Designing a nanobody against GTP pyrophosphokinase

How does a protein grip a surface where oily side chains lie beside charged ones and beside exposed backbone? This site on bacterial GTP pyrophosphokinase, built largely of strands, poses that problem: covering hydrophobic groups pays, but every polar group taken out of water needs a new partner. Our binder is a nanobody with three binding loops, CDR1, CDR2 and CDR3. All structures and binding changes here are computed predictions, not measurements.

The target sequence: MRIDFFKNHIFAFTPKGDIIDFPEEATPVDFAYAIHSEVGNRTMGAKADGNIVPLNYNIKNGQVIEILTSKENKKPSRDWLRFVKTSLAKSHIKKAIKESGLA

The starting nanobody: EVQLQASGGGLVQAGGSLRLSCAASGRTSSISLMAWFRQAPGKEREFVTAISASGGFTSYTDSVKGRFTISRDNAKNTVYLEMNSLKPEDTAVYYCATIPPGTGLGIRNPENVAYWGQGTQVTVSS

This is the structural model for those sequences.
């Protein structure tokens, strides 16, 4: 029986059971952008296996992640660039910051 | 670099069962998830189920939960799809597919698949 340990990656789940393969140390912000760019941009908080976690939390293998979003059109924080691991999250955060003039 | 061989399709009456197989060869160490997609006539290819390389994690689309079971034989690099309680709406060509590790991309999008197998036809009659 092999364990699902590839170096440098973890699996995380949506509440509906969709699986996503992330780099090790991926965060709820990475997860949010994997769902959709608008979900990522509107992220206010997250739950891991039903428990509130910070946005820089390192997702553990096999966890169910729920993203809490603002109803308002919200912009990502520049500080998110310090901890996100996926190219997708980095690209969207940089794009949103540039378009808003928050340079 | 990865070859996928799907088999086990056929004609079955509604309520019946089939078992599909997908054997992987080549650079199988690059596989994070193996998945099944299906394409009904006139429709887009859609995600059905996936299993991690070790077999420890699975994911199913809602319409097949409780009826389909994905499993893996790691010694043979082969994934199985046990399809029970088949319905006419399960009629499709079934494709196995691979997902590479650590991308952070959704598995439901066929564009994120690394390698496709040849399809195997499943036909469920009334």

Numbering is sequential along each chain, not by an antibody scheme. Mutations are always in the binder, and each step begins from the working design, the best so far.

Take G55S+F57L, both in CDR2. G55 grazes target D4, while F57 lies against target F11, F13, I19, N61 and G62. What happens to affinity? It is predicted to fall, so we keep the starting design. S55 meets target F11 and hydrogen-bonds to target N61, but L57 retains only the two phenylalanines. The pose shifts, separating binder K65 from target K16 and binder I107 from target I19. These losses probably outweigh the new contacts.

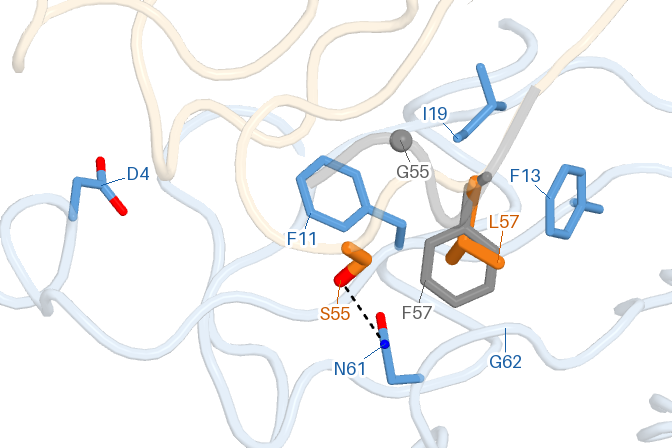
F57L and G55S near target D4, F11, F13, I19 and N61, with old side chains gray, new ones orange and target residues blue. These views use one predicted model apiece and draw its polar contacts as dashes; the discussion ignores those that don't recur across predictions.

Say we engineer S52Y+S59M+P101R+G102H. In CDR2, S52 hydrogen-bonds to target D4 and S59 to the backbone of target G17. In CDR3, P101 rests on target H9, and the backbone of G102 bonds to target D21. Gain, loss, or no real change? A large predicted loss, with no reliable placement of the binder. Four larger side chains may be too much for such close approaches.

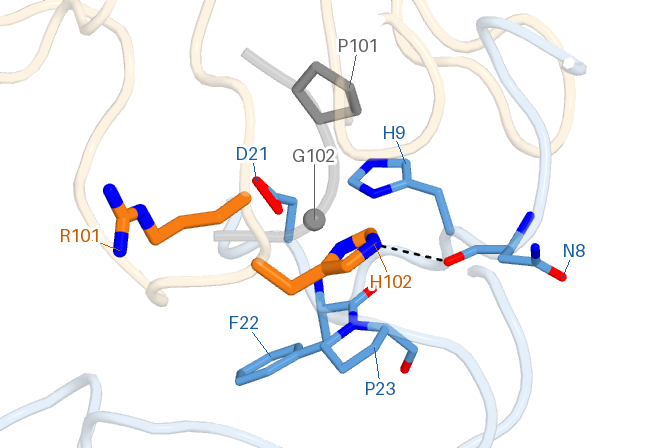
G102H and P101R beside target H9, D21, F22 and P23.

S32 in CDR1 hydrogen-bonds to target D21, and S54 in CDR2 touches target R2 and bonds to target D4. Is S32E+S54K an upgrade or a downgrade? A steep downgrade in modelled binding, leaving the pose uncertain. Like charges may be to blame, since glutamate arrives near an aspartate and lysine near an arginine.

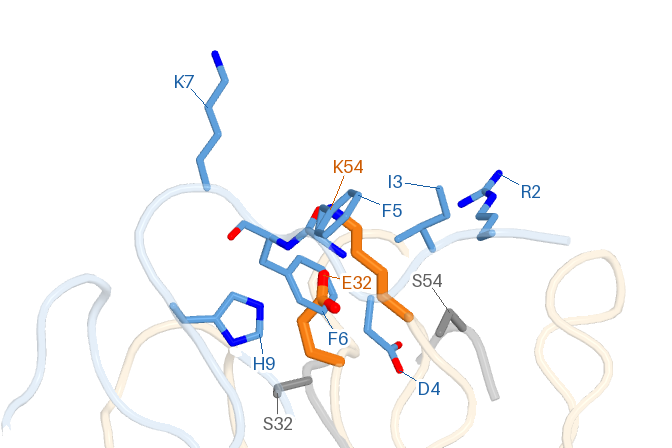
S54K and S32E laid onto the working design's pose, near target R2, D4, F6 and H9.

How does S52Y+G102A affect recognition, given that S52 touches target D4 and F11 and the G102 backbone bonds to target D21? Predicted recognition suffers badly, and no convincing complex forms. Tyrosine may crowd its neighbours, or alanine may restrict a backbone that needs glycine's freedom. We cannot separate the two.

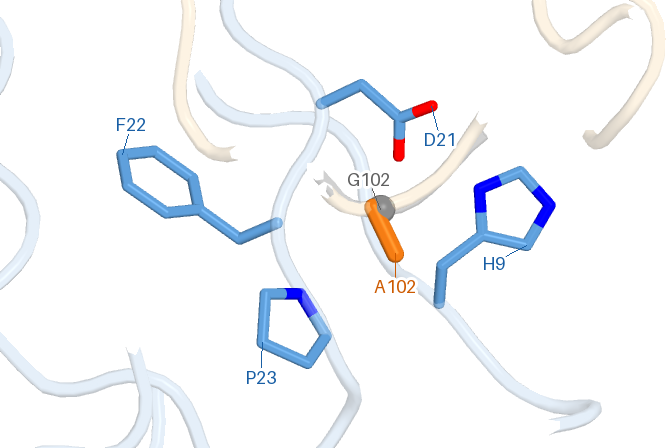
G102A beside target H9, D21, F22 and P23.

Now consider I31L+L33F+G56R+P100S, spanning all three loops. L33 sits against target F11 and I19, while I31, G56 and P100 only brush target F6, D4 and D21, respectively. What happens to affinity? Computed affinity falls sharply, and the binder finds no settled position. L33 has the most contact to lose, which makes the bulkier ring there a suspect.

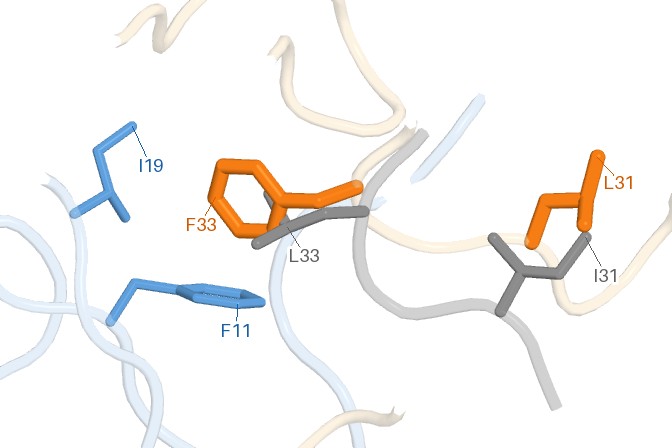
L33F and I31L with target F11 and I19.

Suppose we make F57P+P100M+P101S+G102D. F57 covers the hydrophobic patch around target F11, and the three CDR3 residues run past target H9 and D21. Gain or loss? A heavy predicted loss, without a dependable pose. Adding one proline and removing two could reshape both loops, and the new aspartate may repel target D21.

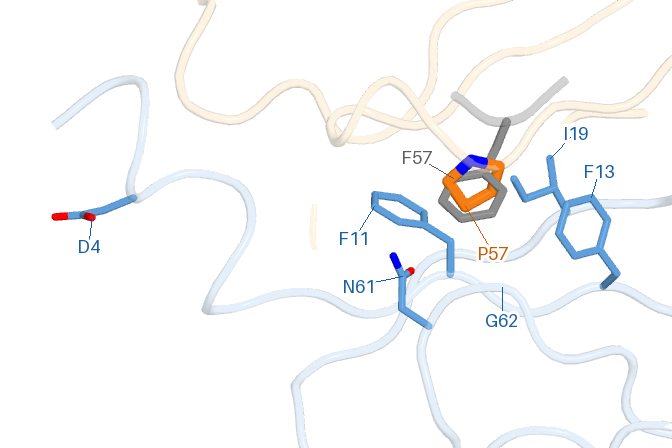
F57P among target F11, F13, I19, N61 and G62.

L33 contacts target F11 and I19, and T58 in CDR2 just reaches target F13. Is L33M+T58A an upgrade or a downgrade? A large predicted downgrade. Yet M33 keeps both partners, and A58 lightly touches target F13 and I19. The contacts do not explain this result.

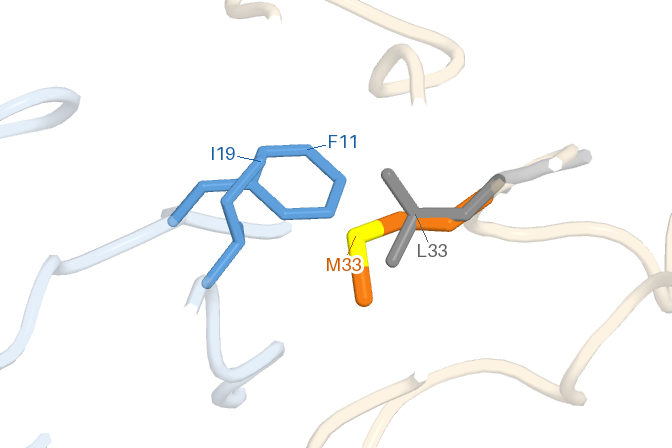
L33M against target F11 and I19.

What does L33Y+F57Y+P100D+L105V do to recognition? L33 and F57 share target F11 and I19, P100 skims target D21, and L105 in CDR3 leans on target L88. Modelled recognition suffers greatly, and the binding geometry is unresolved. Plausibly the hydrophobic patch resists two added hydroxyls, or the added acid sits too near target D21.

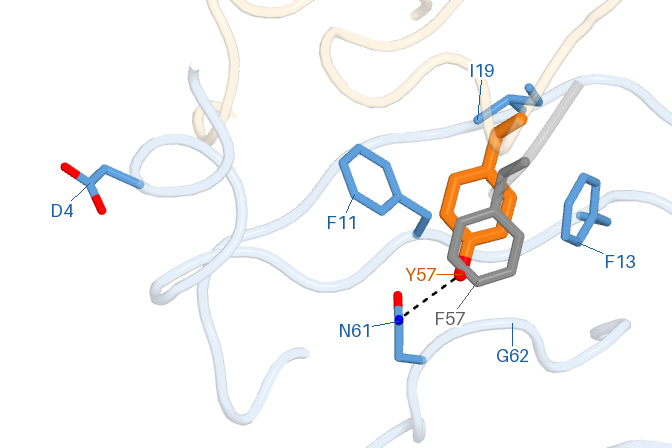
F57Y among target F11, F13, I19, N61 and G62.

Next comes S32N+L33F+G56R+S59N. S32 and S59 hydrogen-bond to target D21 and G17, L33 lies on target F11 and I19, and G56 grazes target D4. Where does affinity go? Far down, in the prediction, with no clear docking. Asparagine can hydrogen-bond too, but its longer reach may not suit a place that fits serine. L33F and G56R also recur from an earlier loss.

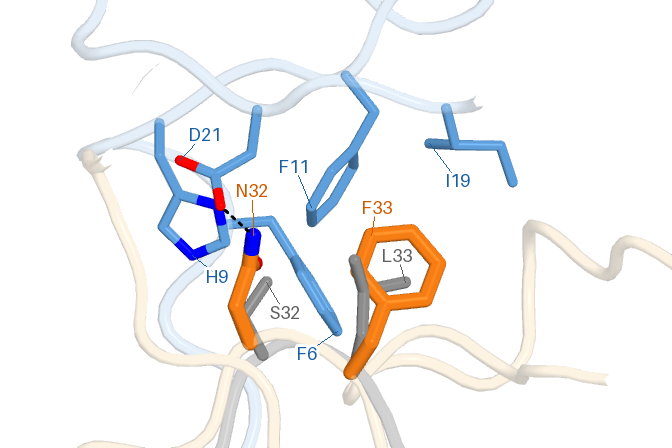
S32N and L33F near target H9, F11, I19 and D21.

Say we introduce F57L+T103I, changing the ring that covers target F11 and F13 and a CDR3 threonine in slight contact with target D21. Gain, loss, or neither? A large computed loss, and no trustworthy pose. Isoleucine may be unwelcome beside a carboxylate, though neither mutation is tested alone.

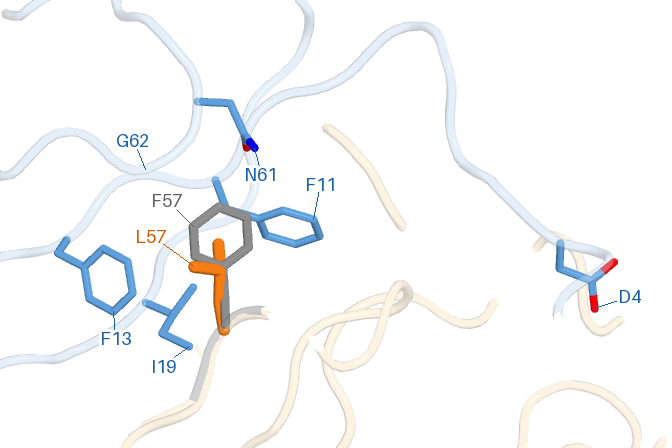
F57L among target F11, F13, I19, N61 and G62.

L33 rests on target F11 and I19, and P101 on target H9. Is L33P+P101S an upgrade or a downgrade? A severe downgrade is predicted, with the binder's placement in doubt. Proline lacks both leucine's reach and a backbone NH, so it could disturb packing and loop structure together.

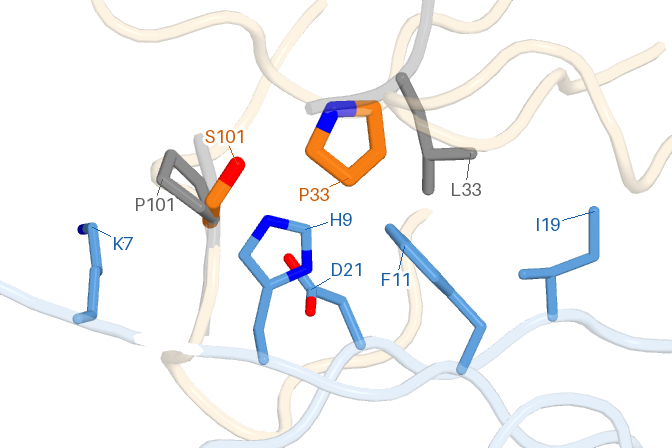
P101S and L33P near target H9, F11, I19 and D21.

Still on the starting design, we try I31L+A53I+G106P+R108Y. I31 brushes target F6 and A53 sits against it. In CDR3, G106 has no lasting contact, and R108 forms a salt bridge with target D18. How does recognition respond? It is predicted to improve, and all four mutations enter the working design. P106 now nestles against target I20 and A34, while Y108 lies against target D18 without the salt bridge. L31 and I53 make no steady contact, and binder I107 leaves target I19. The proline is a plausible source of the gain, adding hydrophobic contact and stiffening the loop, but it is not isolated.

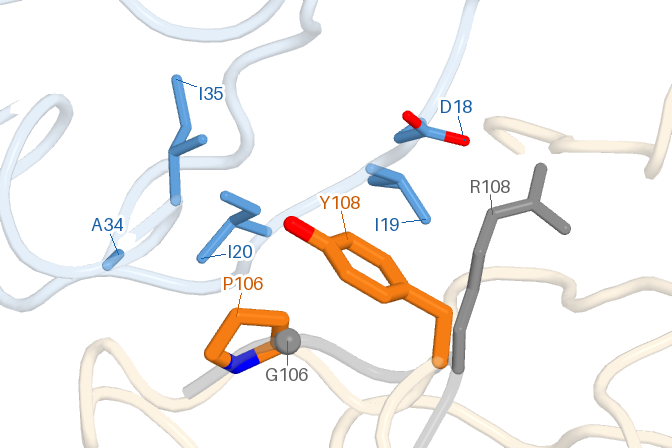
R108Y and G106P beside target D18, I19, I20, A34 and I35.

What happens to affinity with L31I+I53V+P100G+N109Y? Of the residues replaced, P100 faintly touches target D21 and the others have no regular partner. Predicted affinity drops steeply, and no firm pose emerges. Lost contacts can hardly account for that. Perhaps glycine loosens CDR3, or tyrosine disturbs its shape.

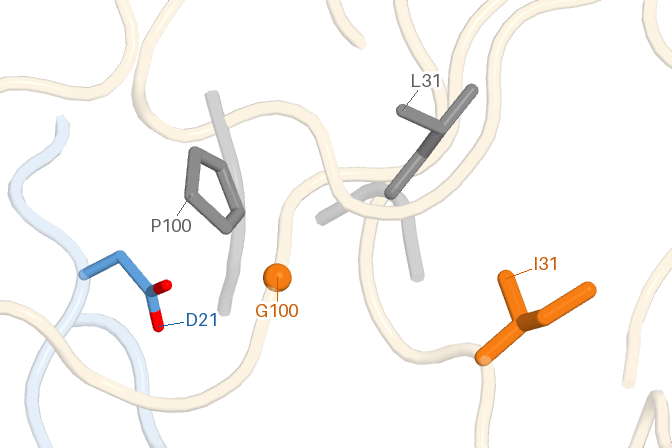
P100G and L31I with target D21.

Suppose we put I99G+T103Q into CDR3. I99 has no stable contact with the target, and T103 grazes target D21 and T86. Gain or loss? A predicted gain, and both mutations are carried forward. G99 likewise makes no steady contact, and Q103 adds only a light touch on target P23. Over in CDR1, however, S32 gains a hydrogen bond to target H9, and L33 now meets target D21. The benefit may be indirect, with one loop letting another settle closer.

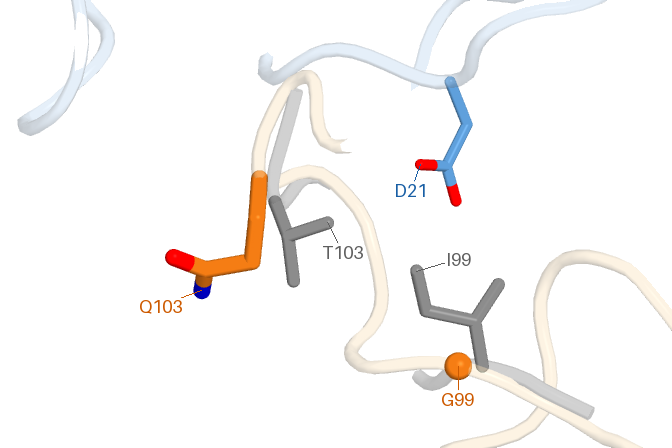
T103Q and I99G with target D21.

S32 now bonds to target H9 and D21, and P106 rests on target I20 and A34. Is S32K+P106V an upgrade or a downgrade? A major downgrade in computed binding, with no credible arrangement of the complex. Lysine complements an aspartate in charge but may be too long here, and valine gives up proline's backbone constraint.

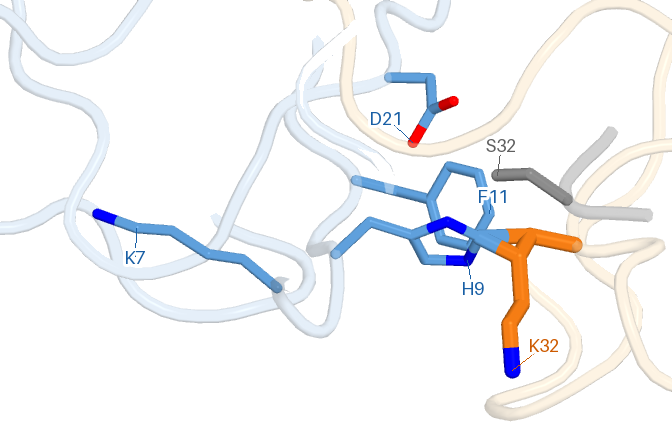
S32K near target K7, H9, F11 and D21.

S59 bonds to the backbone of target G17 and touches target I19, while Y108 lies on target D18. How well does S59T+Y108L recognise the target? Much less well, by prediction, and its pose is undetermined. Threonine keeps the hydroxyl, but its extra methyl could misalign it, and leucine may be a poor substitute for a flat, polar-tipped ring beside an acid.

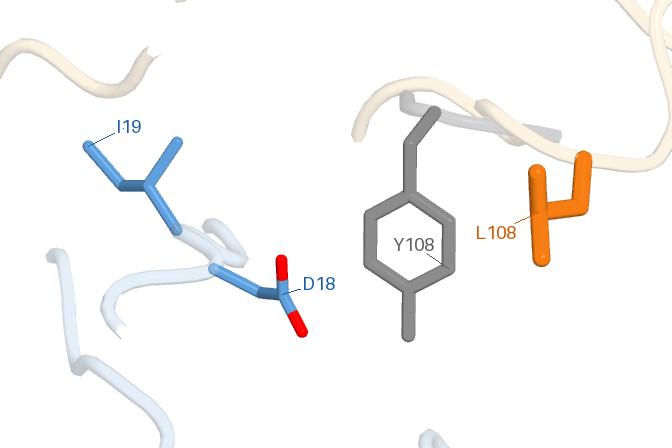
Y108L laid onto the working design's pose, beside target D18 and I19.

Consider T28I+S30E+S52L+F57Y. T28 and S30 in CDR1 have no consistent partners. S52 at this point touches target F11, and F57 covers target F11, F13, N61 and G62. What happens to affinity? It is expected to fall a long way, with no reliable pose. Once again a loss accompanies a larger residue at binder position 52 and a tyrosine at 57, which suggests limited room around target F11.

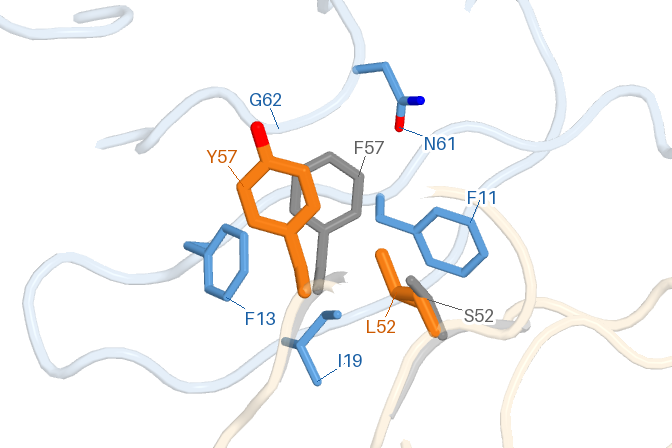
F57Y and S52L laid onto the working design's pose, near target F11, F13, I19 and N61.

Say we engineer F57L+P100L. F57 still covers target F11, F13, N61 and G62, and P100 only skims target D21. Gain, loss, or no real change? A predicted gain, and we keep both. L57 holds just the two phenylalanines, L100 stays marginal, and binder S32 and P101 both lose target H9, so the contacts do not explain the improvement. F57L appears earlier in two losing pairs, which suggests that either P100L supplies the benefit or leucine's worth depends on the surrounding sequence.

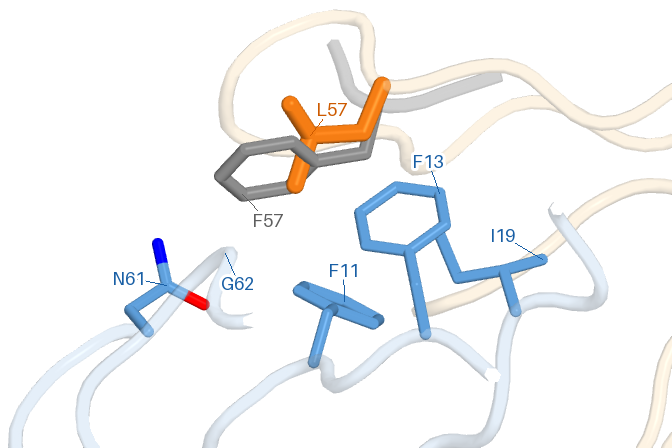
F57L among target F11, F13, I19, N61 and G62.

This working design is the best overall. It carries I31L+A53I+F57L+I99G+P100L+T103Q+G106P+R108Y and is predicted to bind far better than the start, with a confidently modelled interface.

Its sequence: EVQLQASGGGLVQAGGSLRLSCAASGRTSSLSLMAWFRQAPGKEREFVTAISISGGLTSYTDSVKGRFTISRDNAKNTVYLEMNSLKPEDTAVYYCATGLPGQGLPIYNPENVAYWGQGTQVTVSS

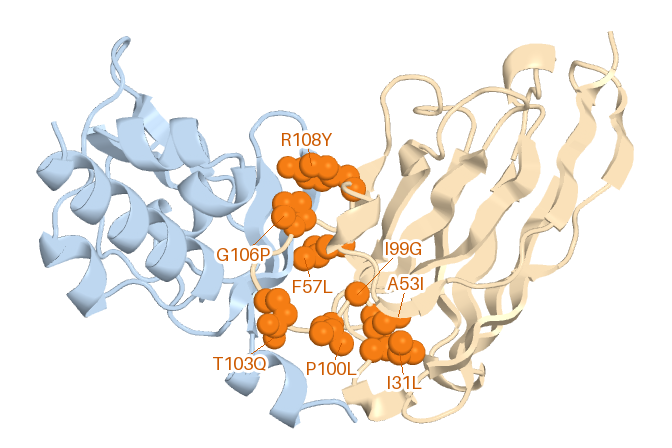
The whole final complex, with the target pale blue, the binder pale orange and side chains that differ from the start as orange spheres.

So what does this target want? The predictions favor moderately sized hydrophobic side chains over its oily patch: binder L33 on target F11 and I19, and leucine or phenylalanine, depending on context, at binder position 57 on target F11 and F13. Around these they favor small serines, with S32 bonding to target D21, S52 tucked against target F11, and S59 bonding to the backbone of target G17. In CDR3 they favor G102 and G104 offering backbone hydrogen bonds to target D21, P106 against target I20 and A34, and Y108 against target D18, where a salt bridge appears dispensable.

They disfavor variants that enlarge those three serines or G102, replace L33, or put tyrosine or proline at binder position 57. Because every mutation arrives in company, these are patterns across combinations, and none is a verdict on a single residue.